# Substitutions in a minibinder against a RelE/ParE family toxin

Target sequence: MARRIIWSKNALRDKVWILDYWFKKIGTKTYSRKLNKELKLAIQNLKHFPQMGRLLENTEIRFLVVDYYQIFYNFSDTEIRILHLWDSRRNPEDLIIEN

Starting binder sequence: MSEERRELIKLMIKILKEIRKEVGNEFTKKEEKKAKKVFNKLMKENASKFSKETLEIGVNLFQFIMLQAKTAAKNGKLLKDELQFFISVFENML

This is the structural model for those sequences.
Amino acid sequence: MARRIIWSKNALRDKVWILDYWFKKIGTKTYSRKLNKELKLAIQNLKHFPQMGRLLENTEIRFLVVDYYQIFYNFSDTEIRILHLWDSRRNPEDLIIEN
Amino acid sequence: MSEERRELIKLMIKILKEIRKEVGNEFTKKEEKKAKKVFNKLMKENASKFSKETLEIGVNLFQFIMLQAKTAAKNGKLLKDELQFFISVFENML
């Protein structure tokens, strides 16, 4: 049985901000649509294979990479919770992941 | 895990091991082409074992792995090591 995908408030905010940023920067939705499609593919793969993400040391949090973005998540037997989307080119010390 | 899903994982391990033998350490367009060729060959040879849905999962999974390896290369990771990481992940699922 496939796990449900749950987006945290922070992750939803991150996604909206990222897609809007690229729309405003480029003036078209071409990259935003491509990025959103790639995010959906990565997240759908988690429903089948949640262990695919790299484990963040000393935590239960894992991450995938889509383009330059890290998708932080955890999972249980029934859920995959998307916690944060993070631009991997930013200073990692600025990253705060809240469940 | 279903038996069909378990068989897909076994096939993915076989595919990744074969790719790892054929590629070098640097992720390039040439190495990506080699990886796709191996994937397509082995998936075609085994396609009759799987439903259309499971074949689509396999294709999406391979695309995901190549995307992860490409991104890891930008951070100085070696292609062979990334392939081995995913091999180990799949082996632990069995």
């Amino acid at each position: 049985m496939a796990r449900r995908i749950i987006w945290s408030k922070n992750a939803l905010r991150d996604k909206v901000w990222i897609l809007d940023y690229w729309f405003k920067k480029i003036g078209t939705k071409t990259y935003s649509r491509k990025l959103n499609k790639e995010l959906k593919l990565a997240i759908q793969n988690l429903k089948h294979f949640p262990q695919m993400g790299r484990l963040l040391e000393n935590t239960e949090i894992r991450f995938l990479v889509v383009d330059y973005y890290q998708i932080f998540y955890n999972f249980s037997d029934t859920e995959i919770r998307i916690l944060h989307l993070w631009d991997s080119r930013r200073n990692p010390e600025d990253l705060i992941i809240e469940n | 895990m279903s038996e069909e899903r378990r068989e897909l994982i076994k096939l993915m391990i076989k595919i990744l091991k074969e790719i790892r033998k054929e590629v070098g350490n640097e992720f390039t367009k040439k190495e990506e082409k080699k990886a796709k060729k191996v994937f397509n060959k082995l998936m075609k040879e085994n396609a009759s074992k799987f439903s259309k849905e499971t074949l689509e999962i396999g294709v999406n999974l391979f695309q995901f792995i190549m995307l992860q390896a490409k991104t890891a290369a930008k951070n100085g990771k070696l292609l062979k090591d990334e392939l081995q990481f995913f091999i180990s992940v799949f082996e632990n699922m069995l």

The target was a bacterial RelE/ParE family toxin from a type II toxin-antitoxin system, and the binder was a helical minibinder of 94 residues. The site on the target comprised a helix carrying Leu41, Ala42, Asn45 and His48, a loop carrying Phe49, Gln51, Met52 and Arg54, and a strand running from Leu64 to Val66.

In the starting design, binder helix 3 lay across all three elements. Helix 4 covered the loop, where binder Glu82 formed a salt bridge with target Arg54, and Arg5 and Ile9 of binder helix 1 rested against target Phe49.

All structures and outcomes here were computed rather than measured, so experiments might show different effects on binding. Each step was made on the best design so far, called the template, and compared with it.

## Step 1: F90V

F90V, in binder helix 4, left the ranking about the same. Phe90 had packed against target Met52, which the smaller valine only grazed. Binder Met93 shifted from target Gln51 to Met52, perhaps making up for the missing ring, and binder Arg5 lost its packing against target His48. The starting design remained the template.

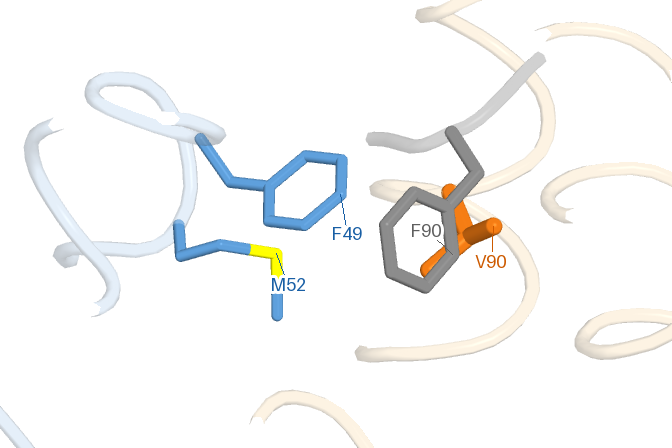
F90V beside target Phe49 and Met52, with the old side chain in gray, the new one in orange and target residues in blue. Each close-up shows one of several predicted models, with close polar atoms joined by dashes; the text counts only contacts that most of the models share.

## Step 2: F64Q/F86D

With F64Q in helix 3 and F86D in helix 4, predicted binding was essentially unchanged. Binder Phe64 had sat among target Ala42, Asn45, Met52 and Leu64, whereas glutamine formed a hydrogen bond to the backbone of target Val65. Binder Asp86 touched target Met52 as Phe86 had, and binder Phe90 gained contact with target Phe49. The new interactions may have offset the lost packing, although the two substitutions could not be judged separately. Neither was kept.

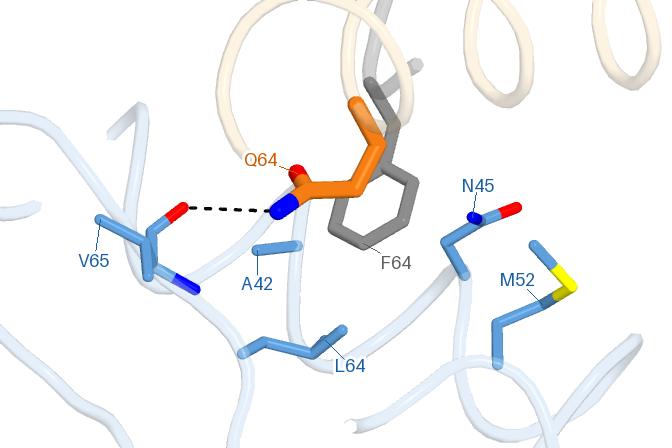
F64Q with target Ala42, Asn45, Met52, Leu64 and Val65.

## Step 3: L61N

The modelled interface improved greatly with L61N in helix 3. Leucine had lain against target Phe49 and Met52. Asparagine kept the Phe49 contact, gave up Met52 and formed a hydrogen bond to target Asn45, while binder Phe90 also came to rest on Phe49.

The two side chains are similar in size, but only asparagine can pair with the amide of target Asn45. Satisfying that polar group amid hydrophobic neighbours was a likely source of the gain. The L61N variant became the template.

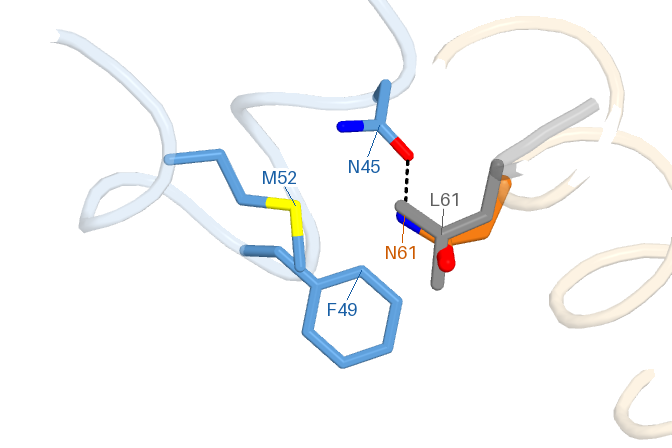
L61N with target Asn45, Phe49 and Met52.

## Step 4: F90Y/M93R

The helix 4 pair F90Y/M93R ranked far lower and was discarded. In the template, binder Phe90 covered target Phe49 and Met52, and binder Met93 covered target Phe49 and Gln51. The variant could not be placed reliably on the target, so its contacts were unknown. Adding a hydroxyl and a charge to this largely nonpolar patch may have been costly, but neither substitution could be singled out.

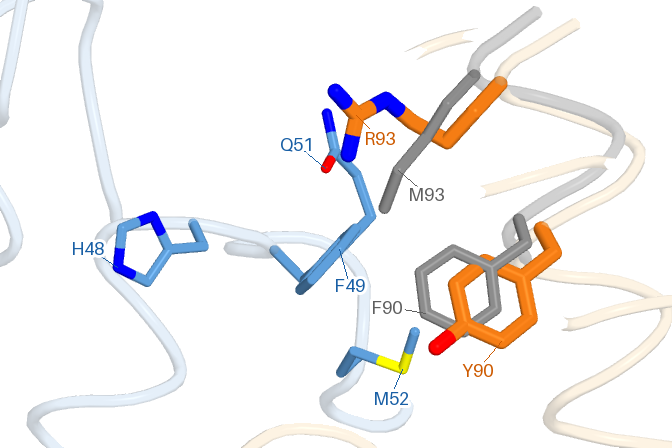
F90Y and M93R with target His48, Phe49, Gln51 and Met52.

## Step 5: F86Y

F86Y came out level with the template in the prediction. Either ring at this helix 4 position packed against target Met52, and in the variant binder Asn61 touched Met52 as well. The added hydroxyl found no hydrogen-bond partner on the target and seemed simply to be tolerated. Phe86 was retained.

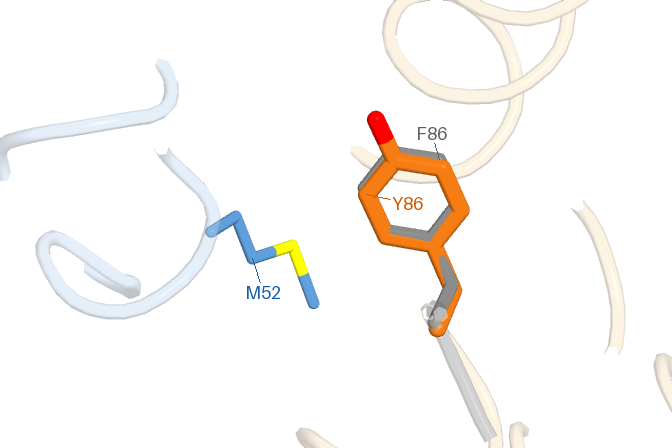
F86Y next to target Met52.

## Step 6: F85Y

By the score, F85Y in helix 4 was neither superior nor inferior. Tyrosine preserved the ring's contact with target Arg54 and added a hydrogen bond to the backbone of target Met52. Such a bond can be worth little when it merely replaces bonds to water, which may have been the case here. The substitution was not carried forward.

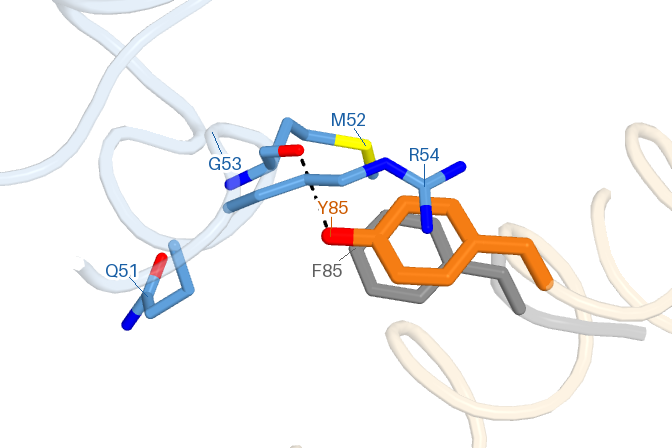
F85Y with target Gln51, Met52, Gly53 and Arg54.

## Step 7: L67K

L67K in helix 3 made no appreciable difference to the ranking. Leucine had leaned on target Glu38. Lysine formed no salt bridge with that acid and only brushed target Leu41, and the salt bridge between binder Lys74 and target Asp67 disappeared. Neither lost contact appeared to carry much weight. The template kept Leu67.

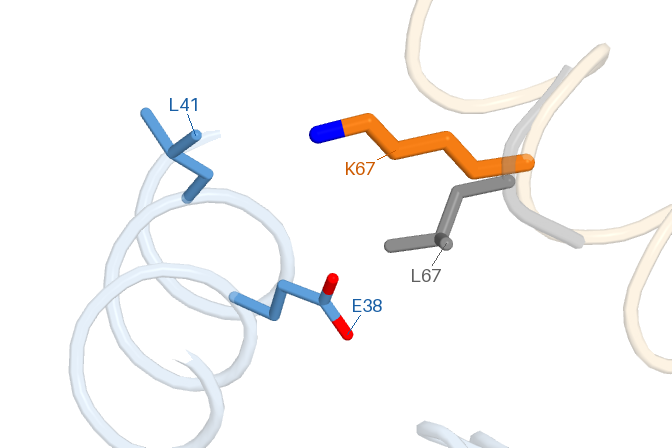
L67K near target Glu38 and Leu41.

## Step 8: V89M

Predicted binding was much weaker with V89M in helix 4. Methionine touched the same target residues as valine, Gln51 and Met52, and binder Ile65 gained a contact with Met52, so the contacts did not explain the drop. One possibility was that a long, flexible side chain fitted poorly where compact valine sat close to the target loop. Val89 stayed.

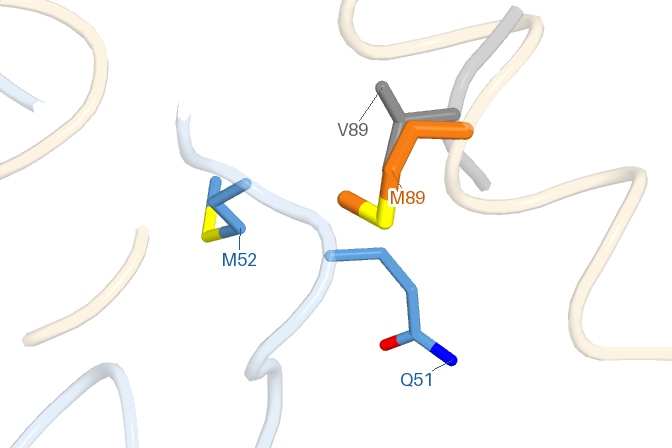
V89M with target Gln51 and Met52.

## Step 9: I57V

The modelled interface held steady after I57V in helix 3. Although shorter by one carbon, valine reached target His48 and Phe49 as isoleucine had. A small branched hydrophobic residue seemed sufficient against these two rings. The template was left as it was.

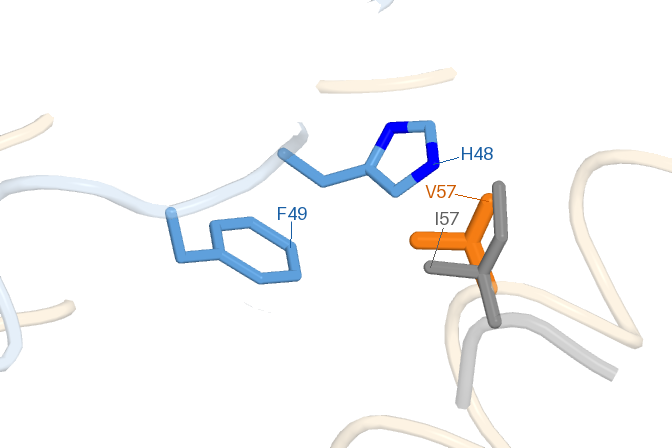
I57V beside target His48 and Phe49.

## Step 10: Q63K

Q63K, also in helix 3, ranked alongside the template and was not adopted. Glutamine had rested against target Leu41, whereas lysine made only marginal contact with it. Neither polar end group is a natural partner for leucine, and loosening this contact apparently cost little.

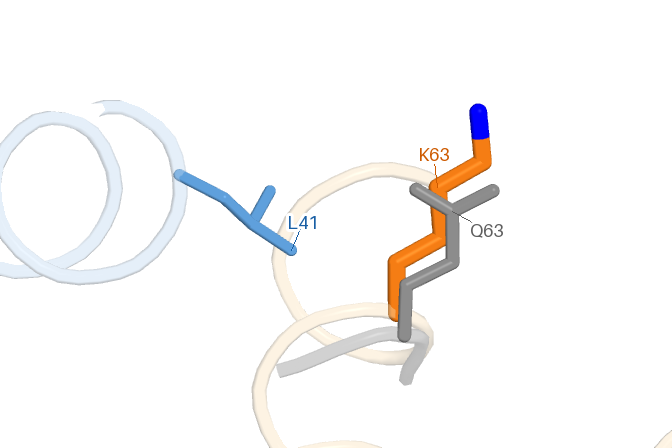
Q63K next to target Leu41.

## Step 11: L67P

L67P came out behind in the prediction. Proline lost the leucine's contact with target Glu38 and had no persistent partner on the target, although binder Gln68 gained packing against target Val65. Lysine had given up the same Glu38 contact without penalty, so the likelier cause lay in the backbone. Proline lacks the amide hydrogen needed for helical hydrogen bonding and may have distorted helix 3. Leu67 was again retained.

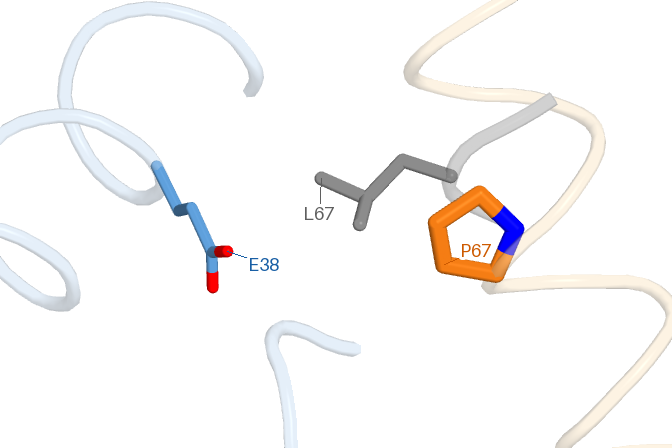
L67P near target Glu38.

## Step 12: Q68M

Q68M in helix 3 was superior by the score. Glutamine had formed a hydrogen bond to the backbone of target Val65. Methionine gave up that bond and made only light contact with target Leu64, Val65 and Val66, while binder Leu67 gained packing against target Leu41.

These modest contacts explained the gain only in part. A nonpolar side chain may have suited the hydrophobic strand residues better than an amide, which must shed water to reach them. Met68 joined Asn61 in the template.

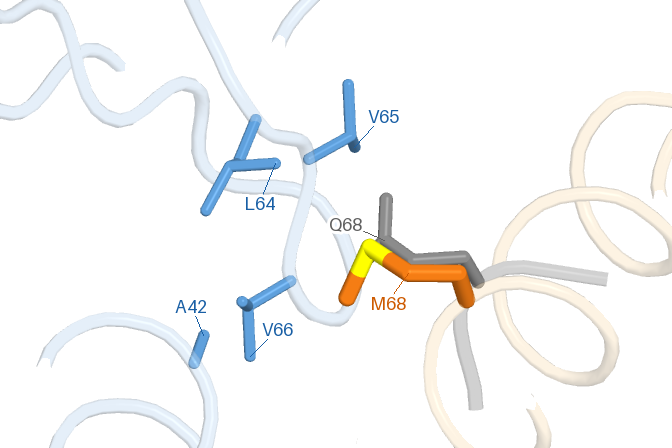
Q68M with target Ala42, Leu64, Val65 and Val66.

## Step 13: F64H

With F64H, the modelled interface deteriorated sharply. Histidine still touched target Ala42 and Leu64 and formed a hydrogen bond to target Asn45, but it lost the phenylalanine's contact with target Met52. Along helix 3, binder Gln63 came away from target Leu41, and binder Leu67 from both Glu38 and Leu41. New contacts of binder Arg5 with target His48 and binder Ile65 with target Met52 did not compensate.

The smaller, more polar ring probably filled this pocket less well, and target Asn45 already had a partner in binder Asn61. The template kept Phe64.

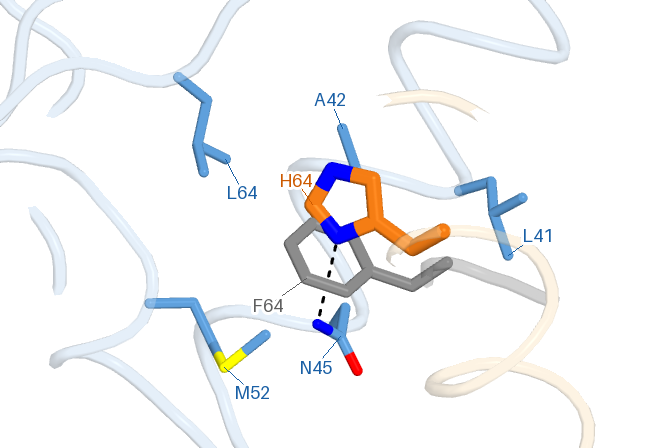
F64H with target Leu41, Ala42, Asn45, Met52 and Leu64.

## Step 14: N60L/T71S

Predicted binding was stronger with N60L/T71S, both in helix 3. Binder Asn60 had hardly reached target Leu41, whereas leucine settled against target Gln44 and Asn45. Binder Thr71 had packed against target Val65, Val66 and Asp67. Serine kept the two valine contacts and formed hydrogen bonds to the backbone of Val65 and Asp67. Binder Met68 also gained packing against target Leu64, as did binder Lys74 against target Asp67 and Tyr68.

Leucine may have supplied more surface against the target helix, and removing threonine's methyl group may have let the hydroxyl approach the backbone. Neither substitution was tried alone, so the credit belonged to the pair. Both entered the template.

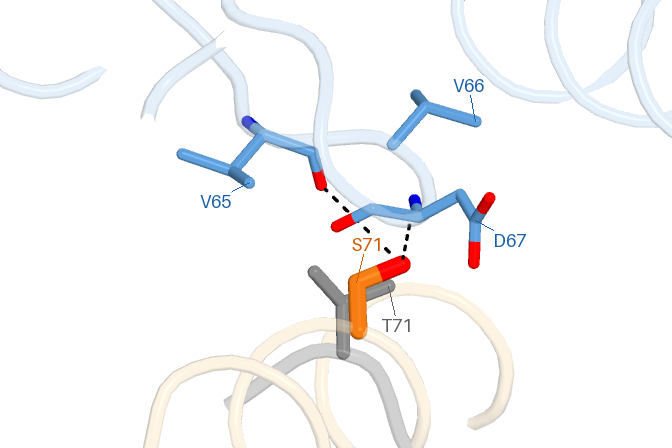
T71S with target Val65, Val66 and Asp67.

## Step 15: F64R

F64R was far inferior by the score and was dropped. Phenylalanine had occupied the pocket formed by target Ala42, Asn45, Met52 and Leu64. With arginine, the prediction gave no dependable arrangement of the complex from which to read contacts. A long, charged side chain was probably hard to bury in a mostly nonpolar pocket with no acid among those residues.

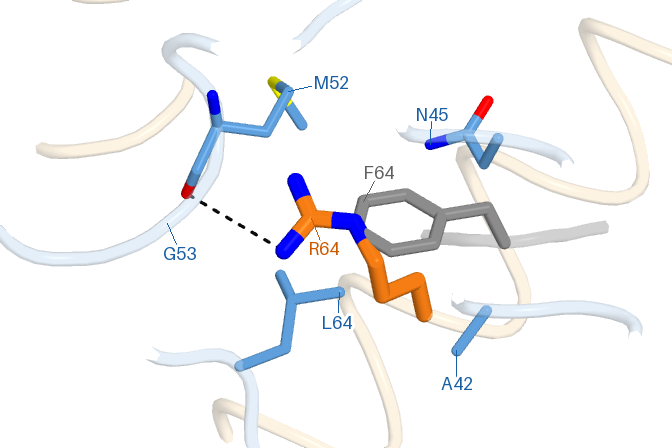
F64R with target Ala42, Asn45, Met52, Gly53 and Leu64.

## Step 16: K74A

The ranking scarcely moved with K74A in helix 3. Lysine had packed against target Asp67 and Tyr68 and formed a salt bridge with Asp67, but it also lay near the like charge of target Lys34. Alanine kept only the Tyr68 contact. Removing an attraction and a repulsion together may have left little net effect. Lys74 remained in the template.

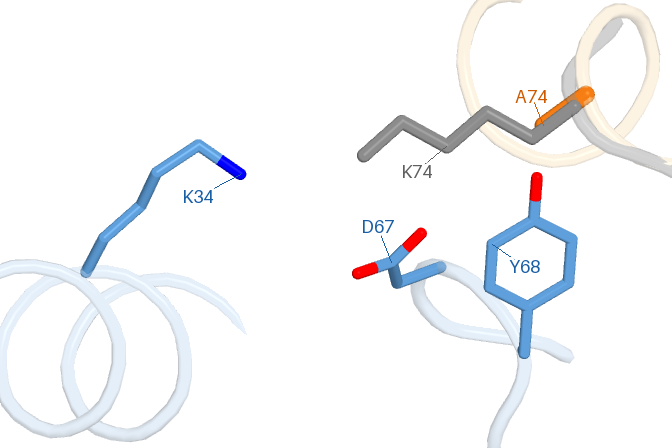
K74A with target Lys34, Asp67 and Tyr68.

## Step 17: K74F

K74F finished about even with the template in the prediction. The ring lay against target Asp67 and Tyr68, with neither the salt bridge nor the repulsion from target Lys34. Binder Asn75 lost its hydrogen bond to the backbone of target Asp67. Charged, small and aromatic residues had now fared alike at binder position 74, which suggested a permissive edge of the interface. The substitution was not kept.

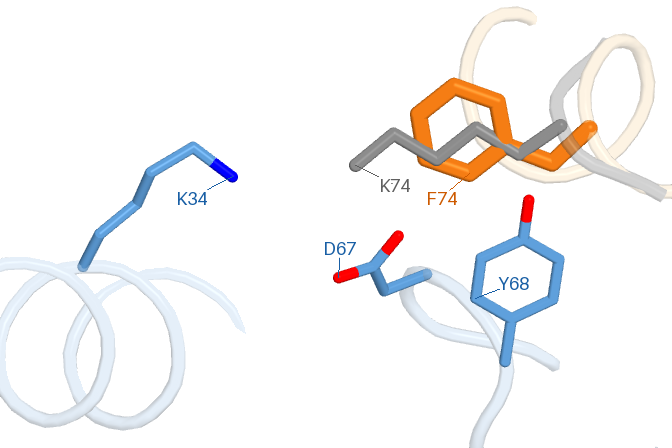
K74F with target Lys34, Asp67 and Tyr68.

## Step 18: N75T

N75T in helix 3 left predicted binding about where it had been. Asparagine had formed hydrogen bonds to target Ser88 and the backbone of target Asp67, while threonine made no lasting contact with the target. Binder Leu67 also lost its contact with target Leu41, and binder Lys74 no longer sat close to target Lys34. The hydrogen bonds may have contributed little, or the relief of repulsion may have balanced their loss. Asn75 was retained.

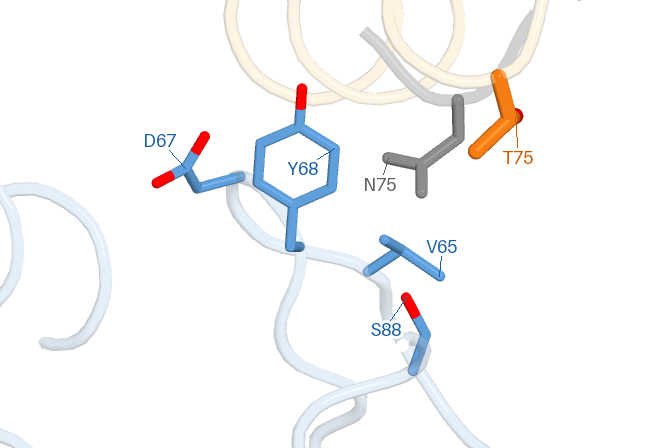
N75T with target Val65, Asp67, Tyr68 and Ser88.

## The design carrying N60L/L61N/Q68M/T71S

The best design overall was the template from step 14, which ranked far higher than the starting design and had a confidently predicted interface. All four of its substitutions lay in helix 3.

Final binder sequence: MSEERRELIKLMIKILKEIRKEVGNEFTKKEEKKAKKVFNKLMKENASKFSKETLEIGVLNFQFIMLMAKSAAKNGKLLKDELQFFISVFENML

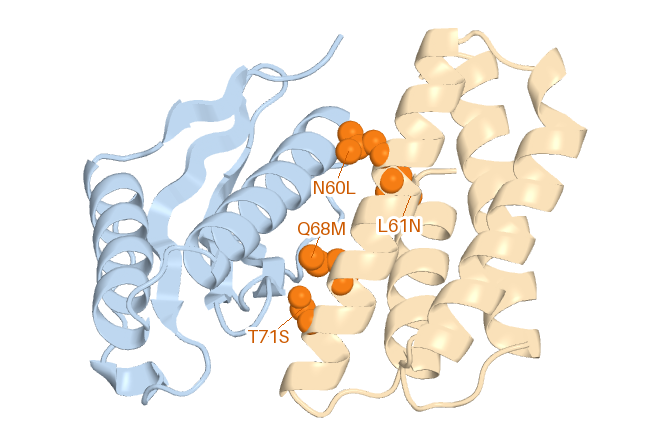
The whole final complex, with the target in pale blue, the binder in pale orange and the side chains that differ from the start as orange spheres.

## What this target wanted from a binder

The predictions favored a binder helix 3 that combined hydrophobic packing with a few well-placed polar groups. At its centre, Asn61 paired with target Asn45 and gave the largest gain, while Phe64 filled the pocket between target Ala42, Asn45, Met52 and Leu64. Histidine and arginine were strongly disfavored at binder position 64. Glutamine had been tolerated there alongside F86D in the starting design, so the preference for phenylalanine may have depended on the improved interface around it.

Toward the target strand, the predictions preferred methionine to glutamine at binder position 68. They also favored, as a pair, leucine at binder position 60 against the target helix and serine at 71 within reach of the target backbone. Over the target loop from Phe49 to Met52, they favored keeping binder Val89 compact and binder positions 90 and 93 nonpolar, although the case for the latter rested mainly on one double substitution.

Binder positions 57, 63, 74, 75, 85 and 86 accepted the replacements tried, and gaining or losing a hydrogen bond or salt bridge there hardly changed the ranking. The changes to avoid, according to the predictions, were histidine or arginine at binder position 64, proline at 67, methionine at 89, and tyrosine at 90 combined with arginine at 93.